A binder for 3-oxoadipate enol-lactonase 2, from Alphaproteobacteria, faces a chemically mixed surface at the site considered here. Flexible, positively charged side chains lie among nonpolar ones along a helix, a loop and a strand, and any polar group buried against them must be compensated for the water it loses. All structures and binding effects described here are inferred by computation, not observed in experiments.

The target sequence is: MKKGYINSSTYFEANINSYDVTNIFIHGVGLNQTMWSDQKKYFKKKSTVFYDLLNHGKTMKKYNTINFRDFNNQLIELIDHLKIKRFNLIGFSLGALIAQHFAANFSNKINKLIIIASVFDRSREQKLKVKKRYEKSLSGKSISDDSIKRWFNLNYLNKNPLVYKFFFNILKNNNPKDFLPAYKLFVESDNYKINFLNIKKPTLVITGENDIGSTPRMSLMLSKKIKKSKIYIIKKAKHMGIYEKSKIVNLEIEKFISN

The starting binder, a nanobody of 123 residues, is: QVQLQESGGGLVQAGGSLRLSCAASERTSSIYAVGWFRQAPGREREFLAQILWSFGLTYYAESVKDRTTISRDNAKNTVYLEMNNLNADDTGIYFCAADLGRRVVNTEEYDYWGQGTQVTVSS

Computed backbone of the complex, before any changes:
Amino acid sequence: MKKGYINSSTYFEANINSYDVTNIFIHGVGLNQTMWSDQKKYFKKKSTVFYDLLNHGKTMKKYNTINFRDFNNQLIELIDHLKIKRFNLIGFSLGALIAQHFAANFSNKINKLIIIASVFDRSREQKLKVKKRYEKSLSGKSISDDSIKRWFNLNYLNKNPLVYKFFFNILKNNNPKDFLPAYKLFVESDNYKINFLNIKKPTLVITGENDIGSTPRMSLMLSKKIKKSKIYIIKKAKHMGIYEKSKIVNLEIEKFISN
Amino acid sequence: QVQLQESGGGLVQAGGSLRLSCAASERTSSIYAVGWFRQAPGREREFLAQILWSFGLTYYAESVKDRTTISRDNAKNTVYLEMNNLNADDTGIYFCAADLGRRVVNTEEYDYWGQGTQVTVSS
């Protein structure tokens, strides 16, 4: 897999070929492209791109205030540099929101869209809960342990202590000055309207059965905004079903992109 | 092949309730969703409610959501529609339909349709 930086600082890892539609993966807030380790393995013979978002991972450029437009411009710069004209876009959590904004603004560049663990139209209670987590992080208190326990089934974490340690280290190593602007955007995401009528390409909406932040109800209601869409609910999964249940989820993604 | 059979129609008094059944003839692992529709004389078919088969997620038309419940019994391969506070406007033929998920659409485009059951609401 080719690893590098584009012109303006974006770190990427890619395996691009001329005979497949390229599949571009966008990670969630506070993470980096290494969250896709199982997808990198499973899709090793496909054309794929994984990259670190602004303010995350190895990407050098950082904003004190960041908007979905900035993330969309980052993706445009990446695909222009890699000479990718049309692609499948797979986004997780914050990456799912970035993917939706992109697909609404640049529908002609999208072949298929996959939205994983996305929030949609949070209730007042849900907004207060995510704001409280942001405020805790803003005060300097760690949210890493609570986040991982919200993301994964406890029996899975007990059987896989290295998974806990892997994600804990990613979250712990975030610089608060870099992380918090992106987290603020995630918390306030309901204020940034998406013109769903412009999302005209086939779309798969995925979430975990037991995801309390990005609920199955949210995914259903999101799918009703996108004419060419359907949903897939990951049985017994929380927020990180894409990781914990990667075998079955990778099969569903492959079926969708190959049709 | 999925075959659908509605039952539970008939004459109902205004202010009363209906409970319709939709029995599927096949093991339902291939079904993505089941929907209920109705058609009054001279009108277009109207969506009422949908249930996603695997996880029981429900979705209702805004016009009927306050008095309508869709549910399922996986052991019997049966989906139910309950509607309360019936009035004359609820008179029509009620259909269930199955979406096998072969198309990537969220609209009321369904693959198989039942024959329908008549519901008549009298005052």
């Amino acid at each position: 897999m080719k690893k590098g930086y584009i012109n303006s600082s974006t770190y990427f890892e890619a395996n691009i070929n001329s005979y497949d539609v390229t599949n571009i993966f966008i990670h969630g807030v506070g993470l980096n492209q290494t969250m896709w380790s199982d997808q990198k393995k499973y899709f090793k013979k496909k054309s794929t791109v994984f990259y670190d978002l602004l303010n995350h991972g190895k990407t050098m450029k950082k904003y004190n205030t960041i908007n979905f437009r900035d993330f969309n411009n980052q993706l445009i710069e990446l695909i222009d540099h890699l000479k990718i004209k049309r692609f499948n876009l797979i986004g997780f959590s914050l990456g799912a929101l970035i993917a939706q904004h992109f697909a609404a603004n640049f529908s002609n560049k999208i072949n298929k869209l996959i939205i994983i663990a996305s929030v949609f139209d949070r209730s007042r209670e849900q907004k207060l809960k995510v704001k409280k987590r942001y405020e805790k992080s803003l005060s300097g208190k760690s949210i890493s342990d609570d986040s991982i326990k919200r993301w994964f089934n406890l029996n899975y974490l007990n059987k896989n202590p290295l998974v806990y340690k892997f994600f804990f280290n990613i979250l712990k190593n975030n610089n608060p000055k870099d992380f918090l602007p992106a987290y603020k955007l995630f918390v306030e995401s309901d204020n940034y309207k998406i013109n769903f009528l412009n999302i005209k390409k086939p779309t798969l909406v995925i979430t975990g059965e037991n995801d309390i932040g990005s609920t199955p109800r949210m995914s259903l209601m999101l799918s009703k905004k996108i004419k060419k869409s359907k949903i897939y609910i990951i049985k017994k999964a929380k927020h990180m079903g894409i990781y914990e249940k990667s075998k079955i989820v990778n099969l569903e993604i492959e079926k969708f992109i190959s049709n | 092949q999925v075959q659908l059979q509605e039952s539970g129609g008939g004459l109902v008094q205004a202010g009363g309730s209906l409970r319709l059944s939709c029995a599927a003839s096949e093991r339902t692992s291939s079904i993505y969703a089941v929907g209920w529709f109705r058609q009054a004389p001279g009108r277009e078919r109207e969506f009422l409610a949908q249930i996603l088969w695997s996880f029981g997620l429900t979705y209702y038309a805004e016009s009927v959501k306050d008095r309508t419940t869709i549910s399922r019994d996986n052991a019997k391969n049966t989906v139910y529609l309950e509607m309360n506070n019936l009035n004359a406007d609820d008179t029509g033929i009620y259909f269930c339909a199955a979406d096998l998920g072969r198309r990537v659409v969220n609209t009321e485009e369904y693959d198989y349709w039942g024959q329908g059951t008549q519901v008549t609401v009298s005052s």

Numbering is sequential along each chain and follows no antibody scheme. Each mutant is made from, and compared with, the baseline, meaning the best design up to that point.

## Mutant 1: Asn106 to Asp

The binder's Asn106, in CDR3, hydrogen-bonds to the backbone of target Ser223 and Ile226, lies against Lys224 and Lys227, and pairs its main chain with those of Lys227 and Ser229. Once it is mutated to Asp, the predicted interaction with the target is undermined.

The mutant has no reliably modelled pose. Asp keeps the shape of Asn but cannot donate hydrogen bonds through its side chain, which probably suits backbone carbonyls poorly despite the nearby lysines.

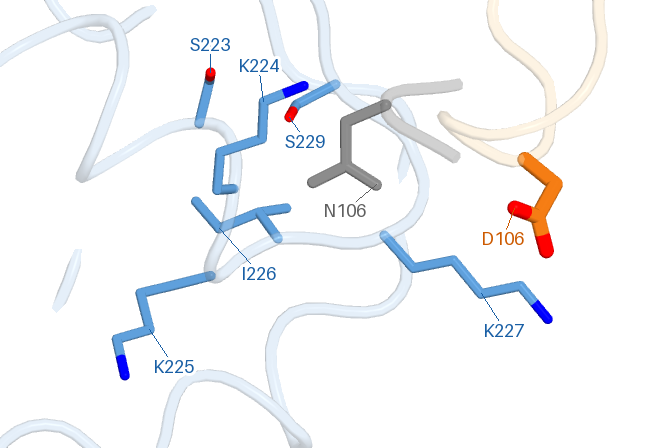
Asn106 to Asp, laid onto the baseline pose near target Ser223, Ile226 and Lys227, with the old side chain gray, the new one orange and target residues blue. In every panel, a dashed line is a polar contact in that particular model; the text goes by what most predictions agree on, which may be fewer bonds.

## Mutant 2: Val105 to His

Val105, also in CDR3, only grazes target Lys227, Lys228 and Ser229. For the binder carrying His here, the computed association is disfavored relative to the baseline.

No dependable pose emerges, and such light contacts do not explain the loss. The β-branched valine may help to shape the loop.

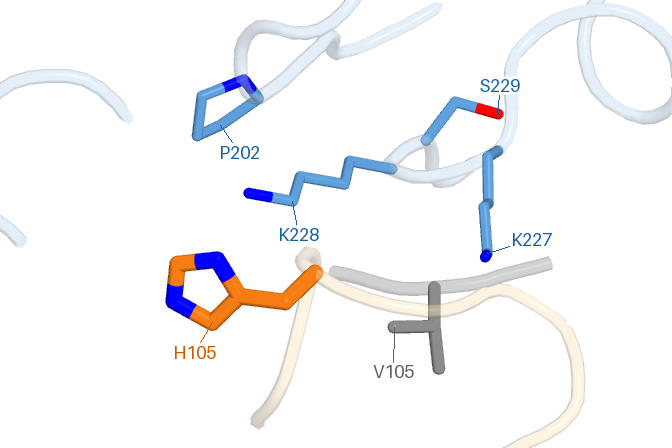
Val105 to His, beside target Pro202, Lys227, Lys228 and Ser229.

## Mutant 3: Tyr32 to Arg

In CDR1, Tyr32 rests against target Lys230 and hydrogen-bonds to the backbone of Ile231. According to the prediction, Tyr32 to Arg makes the binder worse at holding the target.

Its placement becomes uncertain. Arg can donate hydrogen bonds, but it removes the ring and brings positive charge toward a lysine, and either change could be costly.

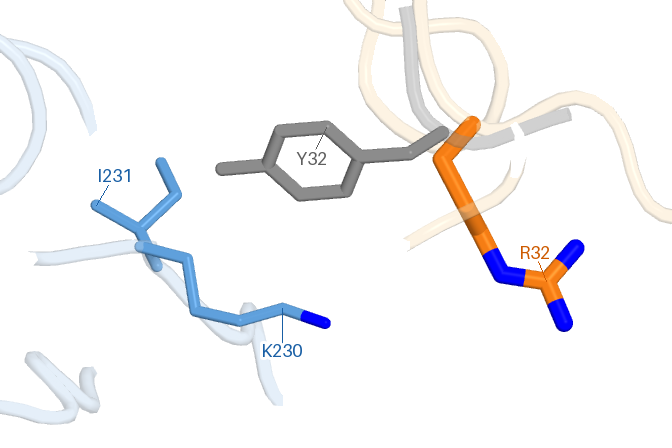
Tyr32 to Arg, laid onto the baseline pose with target Lys230 and Ile231.

## Mutant 4: Asn106 to Ser

Ser offers a small hydroxyl in place of the Asn106 amide that reaches the backbone of target Ser223 and Ile226. Predicted affinity following this mutation decreases relative to the baseline.

The complex cannot be modelled with confidence. Ser is neutral and can donate a hydrogen bond, but it is probably too short to bridge the same groups.

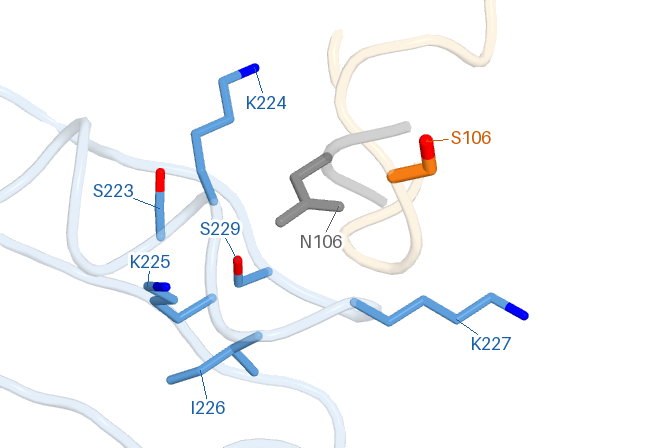
Asn106 to Ser, laid onto the baseline pose near target Ser223, Ile226 and Ser229.

## Mutant 5: Tyr59 to Asn

Tyr59, in CDR2, lies on Met221 and Lys224 of the target helix. Once Asn is introduced, the nanobody is expected to become a weaker binder.

No convincing pose is found. A short polar amide is likely a poor substitute for a ring that covers methionine and the hydrocarbon portion of lysine.

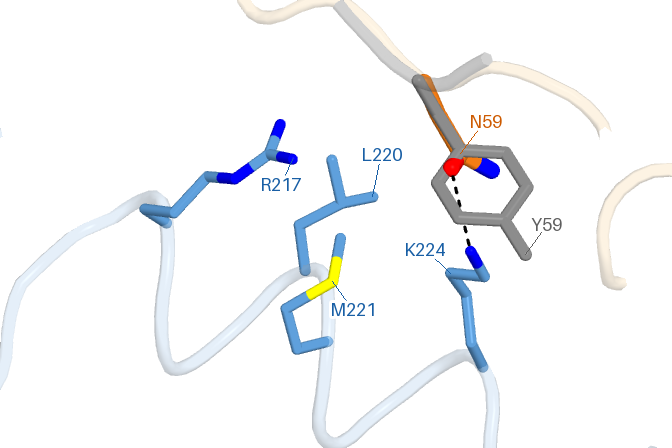
Tyr59 to Asn, with target Arg217, Leu220, Met221 and Lys224.

## Mutant 6: Val105 to Ser

Ser places a smaller, polar side chain where Val105 brushes target Lys227 through Ser229. The predicted effect on binding is a decrease.

The binding geometry is left unresolved. Since both the larger His and the smaller Ser lose ground, crowding alone is an unlikely cause. A role for valine in loop conformation would fit both, although the contacts cannot establish it.

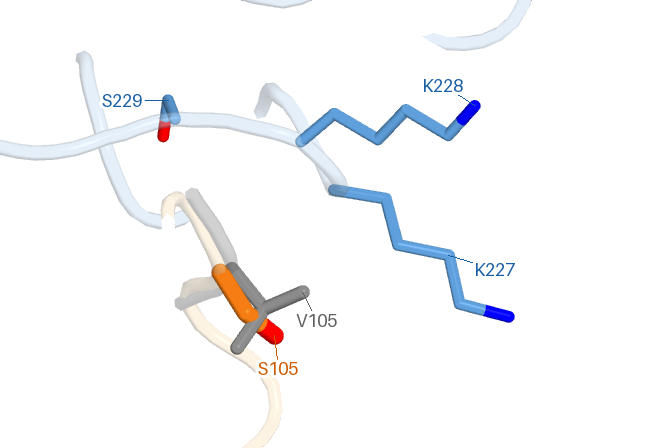
Val105 to Ser, next to target Lys227, Lys228 and Ser229.

## Mutant 7: Asn106 to Phe

Phe puts a nonpolar ring where Asn106 meets the backbone of target Ser223 and Ile226. Once this mutation is made, the modelled interaction is weakened.

The mutant lacks a trustworthy pose. Asp, Ser and Phe differ widely, but all remove the amide, suggesting that this recess needs a hydrogen-bond donor of suitable reach.

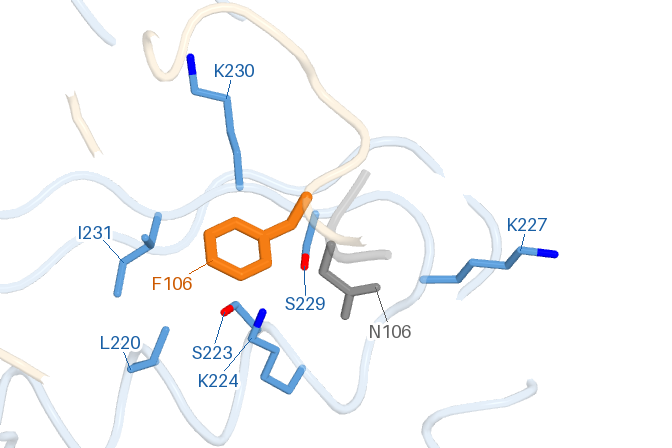
Asn106 to Phe, among target Ser223, Lys224, Lys227 and Ile231.

## Mutant 8: Val104 to Leu

Val104, in CDR3, nestles among target Pro202, Ser229, Lys230 and Phe256. With Leu in its place, the predicted association is about on par with the baseline, and the mutation is not carried forward.

Leu104 retains only the packing against Phe256, while binder Asn106 loses its hydrogen bond to the Ser223 backbone and its main-chain pairing with Lys227. The longer side chain may displace the loop, though the contacts do not show why this costs so little.

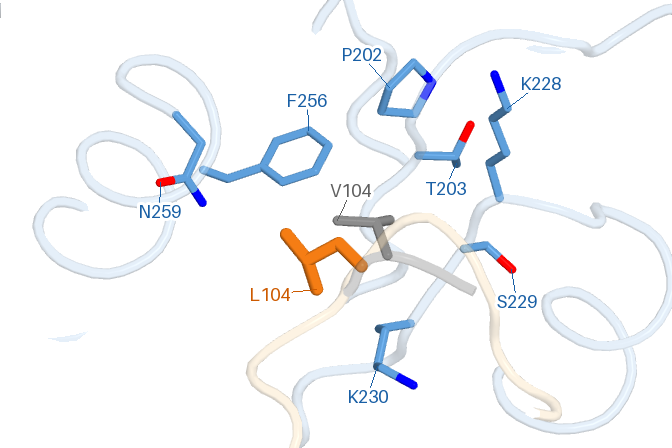
Val104 to Leu, with target Pro202, Ser229, Lys230 and Phe256.

## Mutant 9: Tyr59 to Arg

Arg substitutes a long, charged chain for the Tyr59 ring that covers target Met221 and Lys224. The prediction is that it leaves the binder less able to hold the target.

No well-defined complex results. Repulsion from target Arg217 and Lys224 may contribute, but neutral Asn also fares worse, so loss of the ring is the simpler explanation.

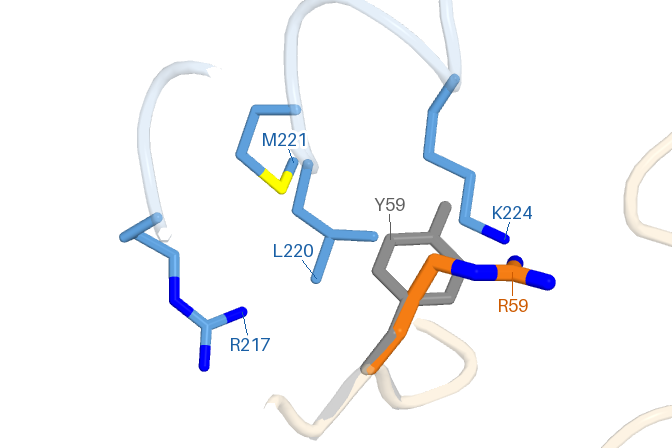
Tyr59 to Arg, laid onto the baseline pose beside target Arg217, Met221 and Lys224.

## Mutant 10: Tyr59 to Gly

Gly removes altogether the side chain with which Tyr59 contacts target Met221 and Lys224. With the baseline as reference, computed affinity falls.

The pose is again uncertain. Gly may loosen the backbone, but the results at this position together suggest that the tyrosine supplies needed packing.

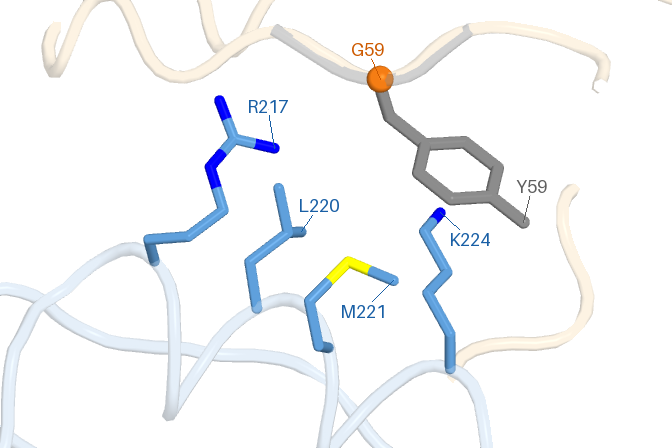
Tyr59 to Gly, laid onto the baseline pose near target Leu220, Met221 and Lys224.

## Mutant 11: Thr107 to Gln

Thr107, in CDR3, makes only marginal contact with target Lys227. Once Gln is introduced, the nanobody is predicted to become a much tighter binder, and this mutant becomes the baseline.

Gln107 hydrogen-bonds to the backbone of target Ser223 and Ile226 and to Lys224 and Ser229, leans on Lys224, and pairs its main chain with that of Lys227. Binder Asn106 gives up its own hydrogen bonds to Ser223, Ile226 and Lys227. The recess is thus still served by an amide, now from the next position, and the longer Gln probably satisfies it more completely.

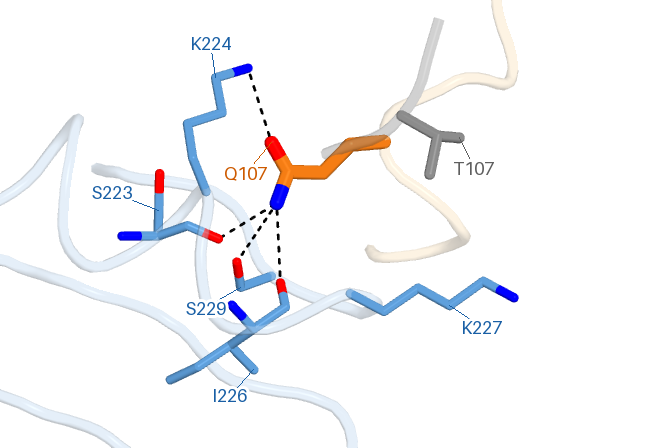
Thr107 to Gln, with target Ser223, Lys224, Ile226, Lys227 and Ser229.

## Mutant 12: Tyr59 to Asn, with Gln107

In the new baseline, Tyr59 still sits against target Met221 and Lys224. The computed change in binding for Tyr59 to Asn in this background is a large decrease.

No credible pose is obtained. The improved CDR3 contacts apparently cannot make up for the missing ring on the helix.

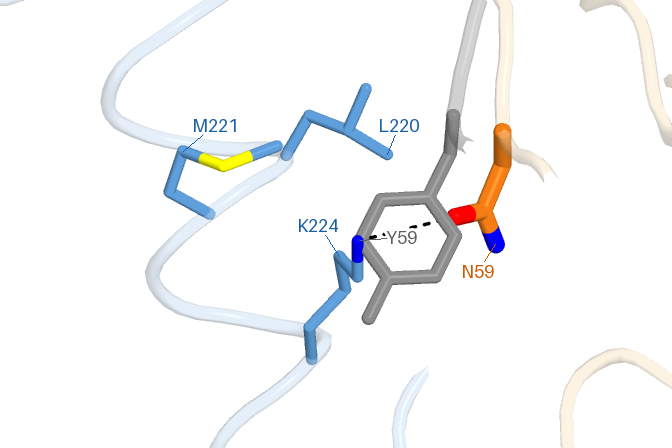
Tyr59 to Asn, beside target Leu220, Met221 and Lys224.

## Mutant 13: Leu57 to Tyr

Leu57, in CDR2, contacts Pro216 of the target helix. Once it is mutated to Tyr, the predicted interaction is severely undermined.

The mutant cannot be placed with confidence. A long, rigid phenol may not fit where the compact leucine does, although one substitution cannot separate the effects of size and polarity.

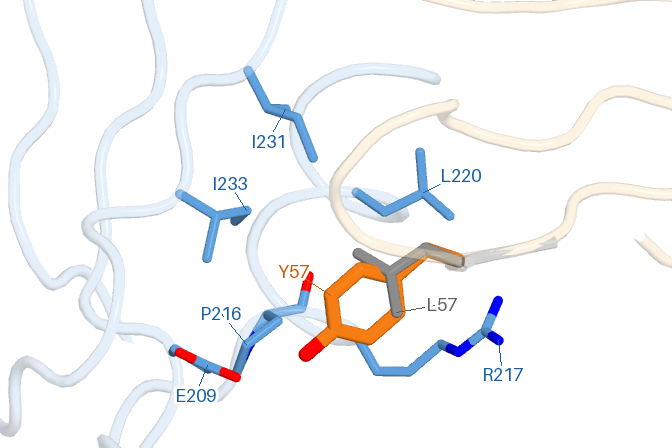
Leu57 to Tyr, laid onto the baseline pose near target Pro216, Leu220 and Ile233.

## Mutant 14: Glu108 to Asp

Glu108, in CDR3, has no persistent contact with the target. For the binder carrying Asp here, the predicted association is favored over the baseline, and the mutation is retained alongside Gln107.

Asp108 makes no lasting contact either, so the interface does not explain the gain. The shorter acid might help to position the neighboring Gln107, but this is conjecture.

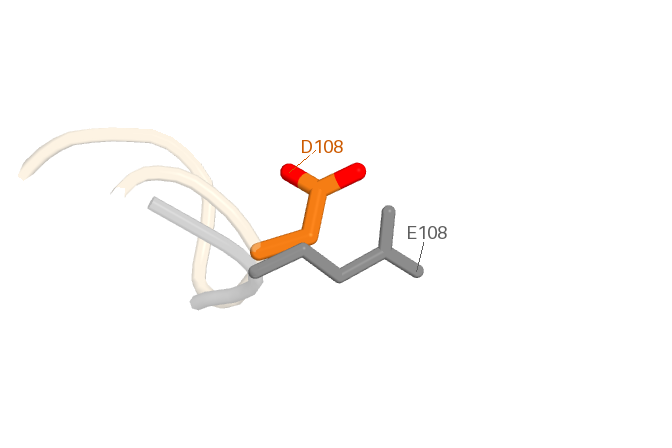
Glu108 to Asp, with no target residue close enough to be drawn.

## Mutant 15: Phe55 to Tyr

Phe55, in CDR2, lies against target Glu209, Ile233 and Lys235. According to the prediction, Phe55 to Tyr makes the binder better at holding the target, and the mutation is kept.

Tyr55 packs along target Ile231, Tyr232 and Ile233 and hydrogen-bonds to the Ile233 backbone. Elsewhere, the backbone of binder Gly101 gains a hydrogen bond to target Lys230, while binder Asp99 loses its salt bridge to that lysine. The added hydroxyl probably anchors the ring to the strand.

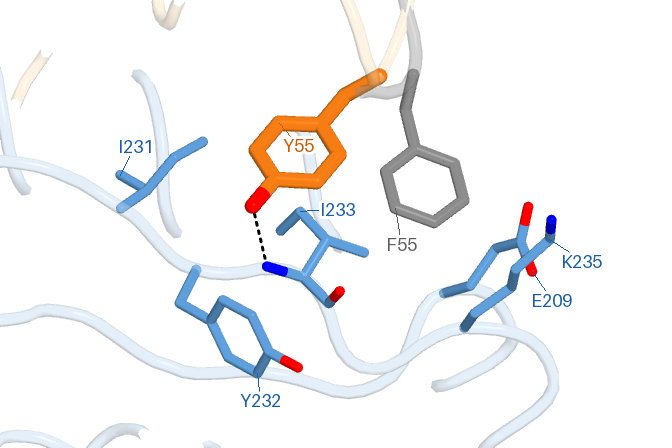
Phe55 to Tyr, with target Glu209, Ile231, Tyr232, Ile233 and Lys235.

## What the target asks of a binder

The best design overall combines Phe55 to Tyr, Thr107 to Gln and Glu108 to Asp. It has a confidently modelled interface and is predicted to bind far better than the starting nanobody.

Its sequence is: QVQLQESGGGLVQAGGSLRLSCAASERTSSIYAVGWFRQAPGREREFLAQILWSYGLTYYAESVKDRTTISRDNAKNTVYLEMNNLNADDTGIYFCAADLGRRVVNQDEYDYWGQGTQVTVSS

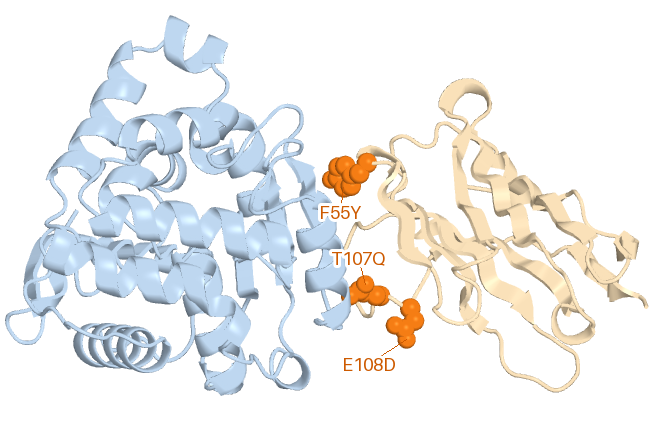
The final complex, with the target pale blue, the binder pale orange and the side chains that differ from the start as orange spheres.

The predictions favor neutral side chains that hydrogen-bond to the target's backbone. An amide belongs in the recess by target Ser223 and Ile226, best supplied here by binder Gln107, while binder Tyr32 and Tyr55 suit the strand at Ile231 and Ile233. Nonpolar packing is favored around them, with Tyr59 on target Met221 and Lys224, Leu57 on Pro216 and Leu220, and Val104, or about equally Leu, against Phe256. Val105 and Asp108 are preferred for reasons the contacts leave open. Binder Gln50, Leu52, Thr58 and Arg102 also touch the target but remain untested.

The predictions disfavor Arg in place of the tyrosines that face lysines, small residues at position 59, Tyr at 57, and His or Ser at 105. They also disfavor removing the amide of Asn106 while it occupies the recess, even for an acid that might seem to complement this lysine-rich surface.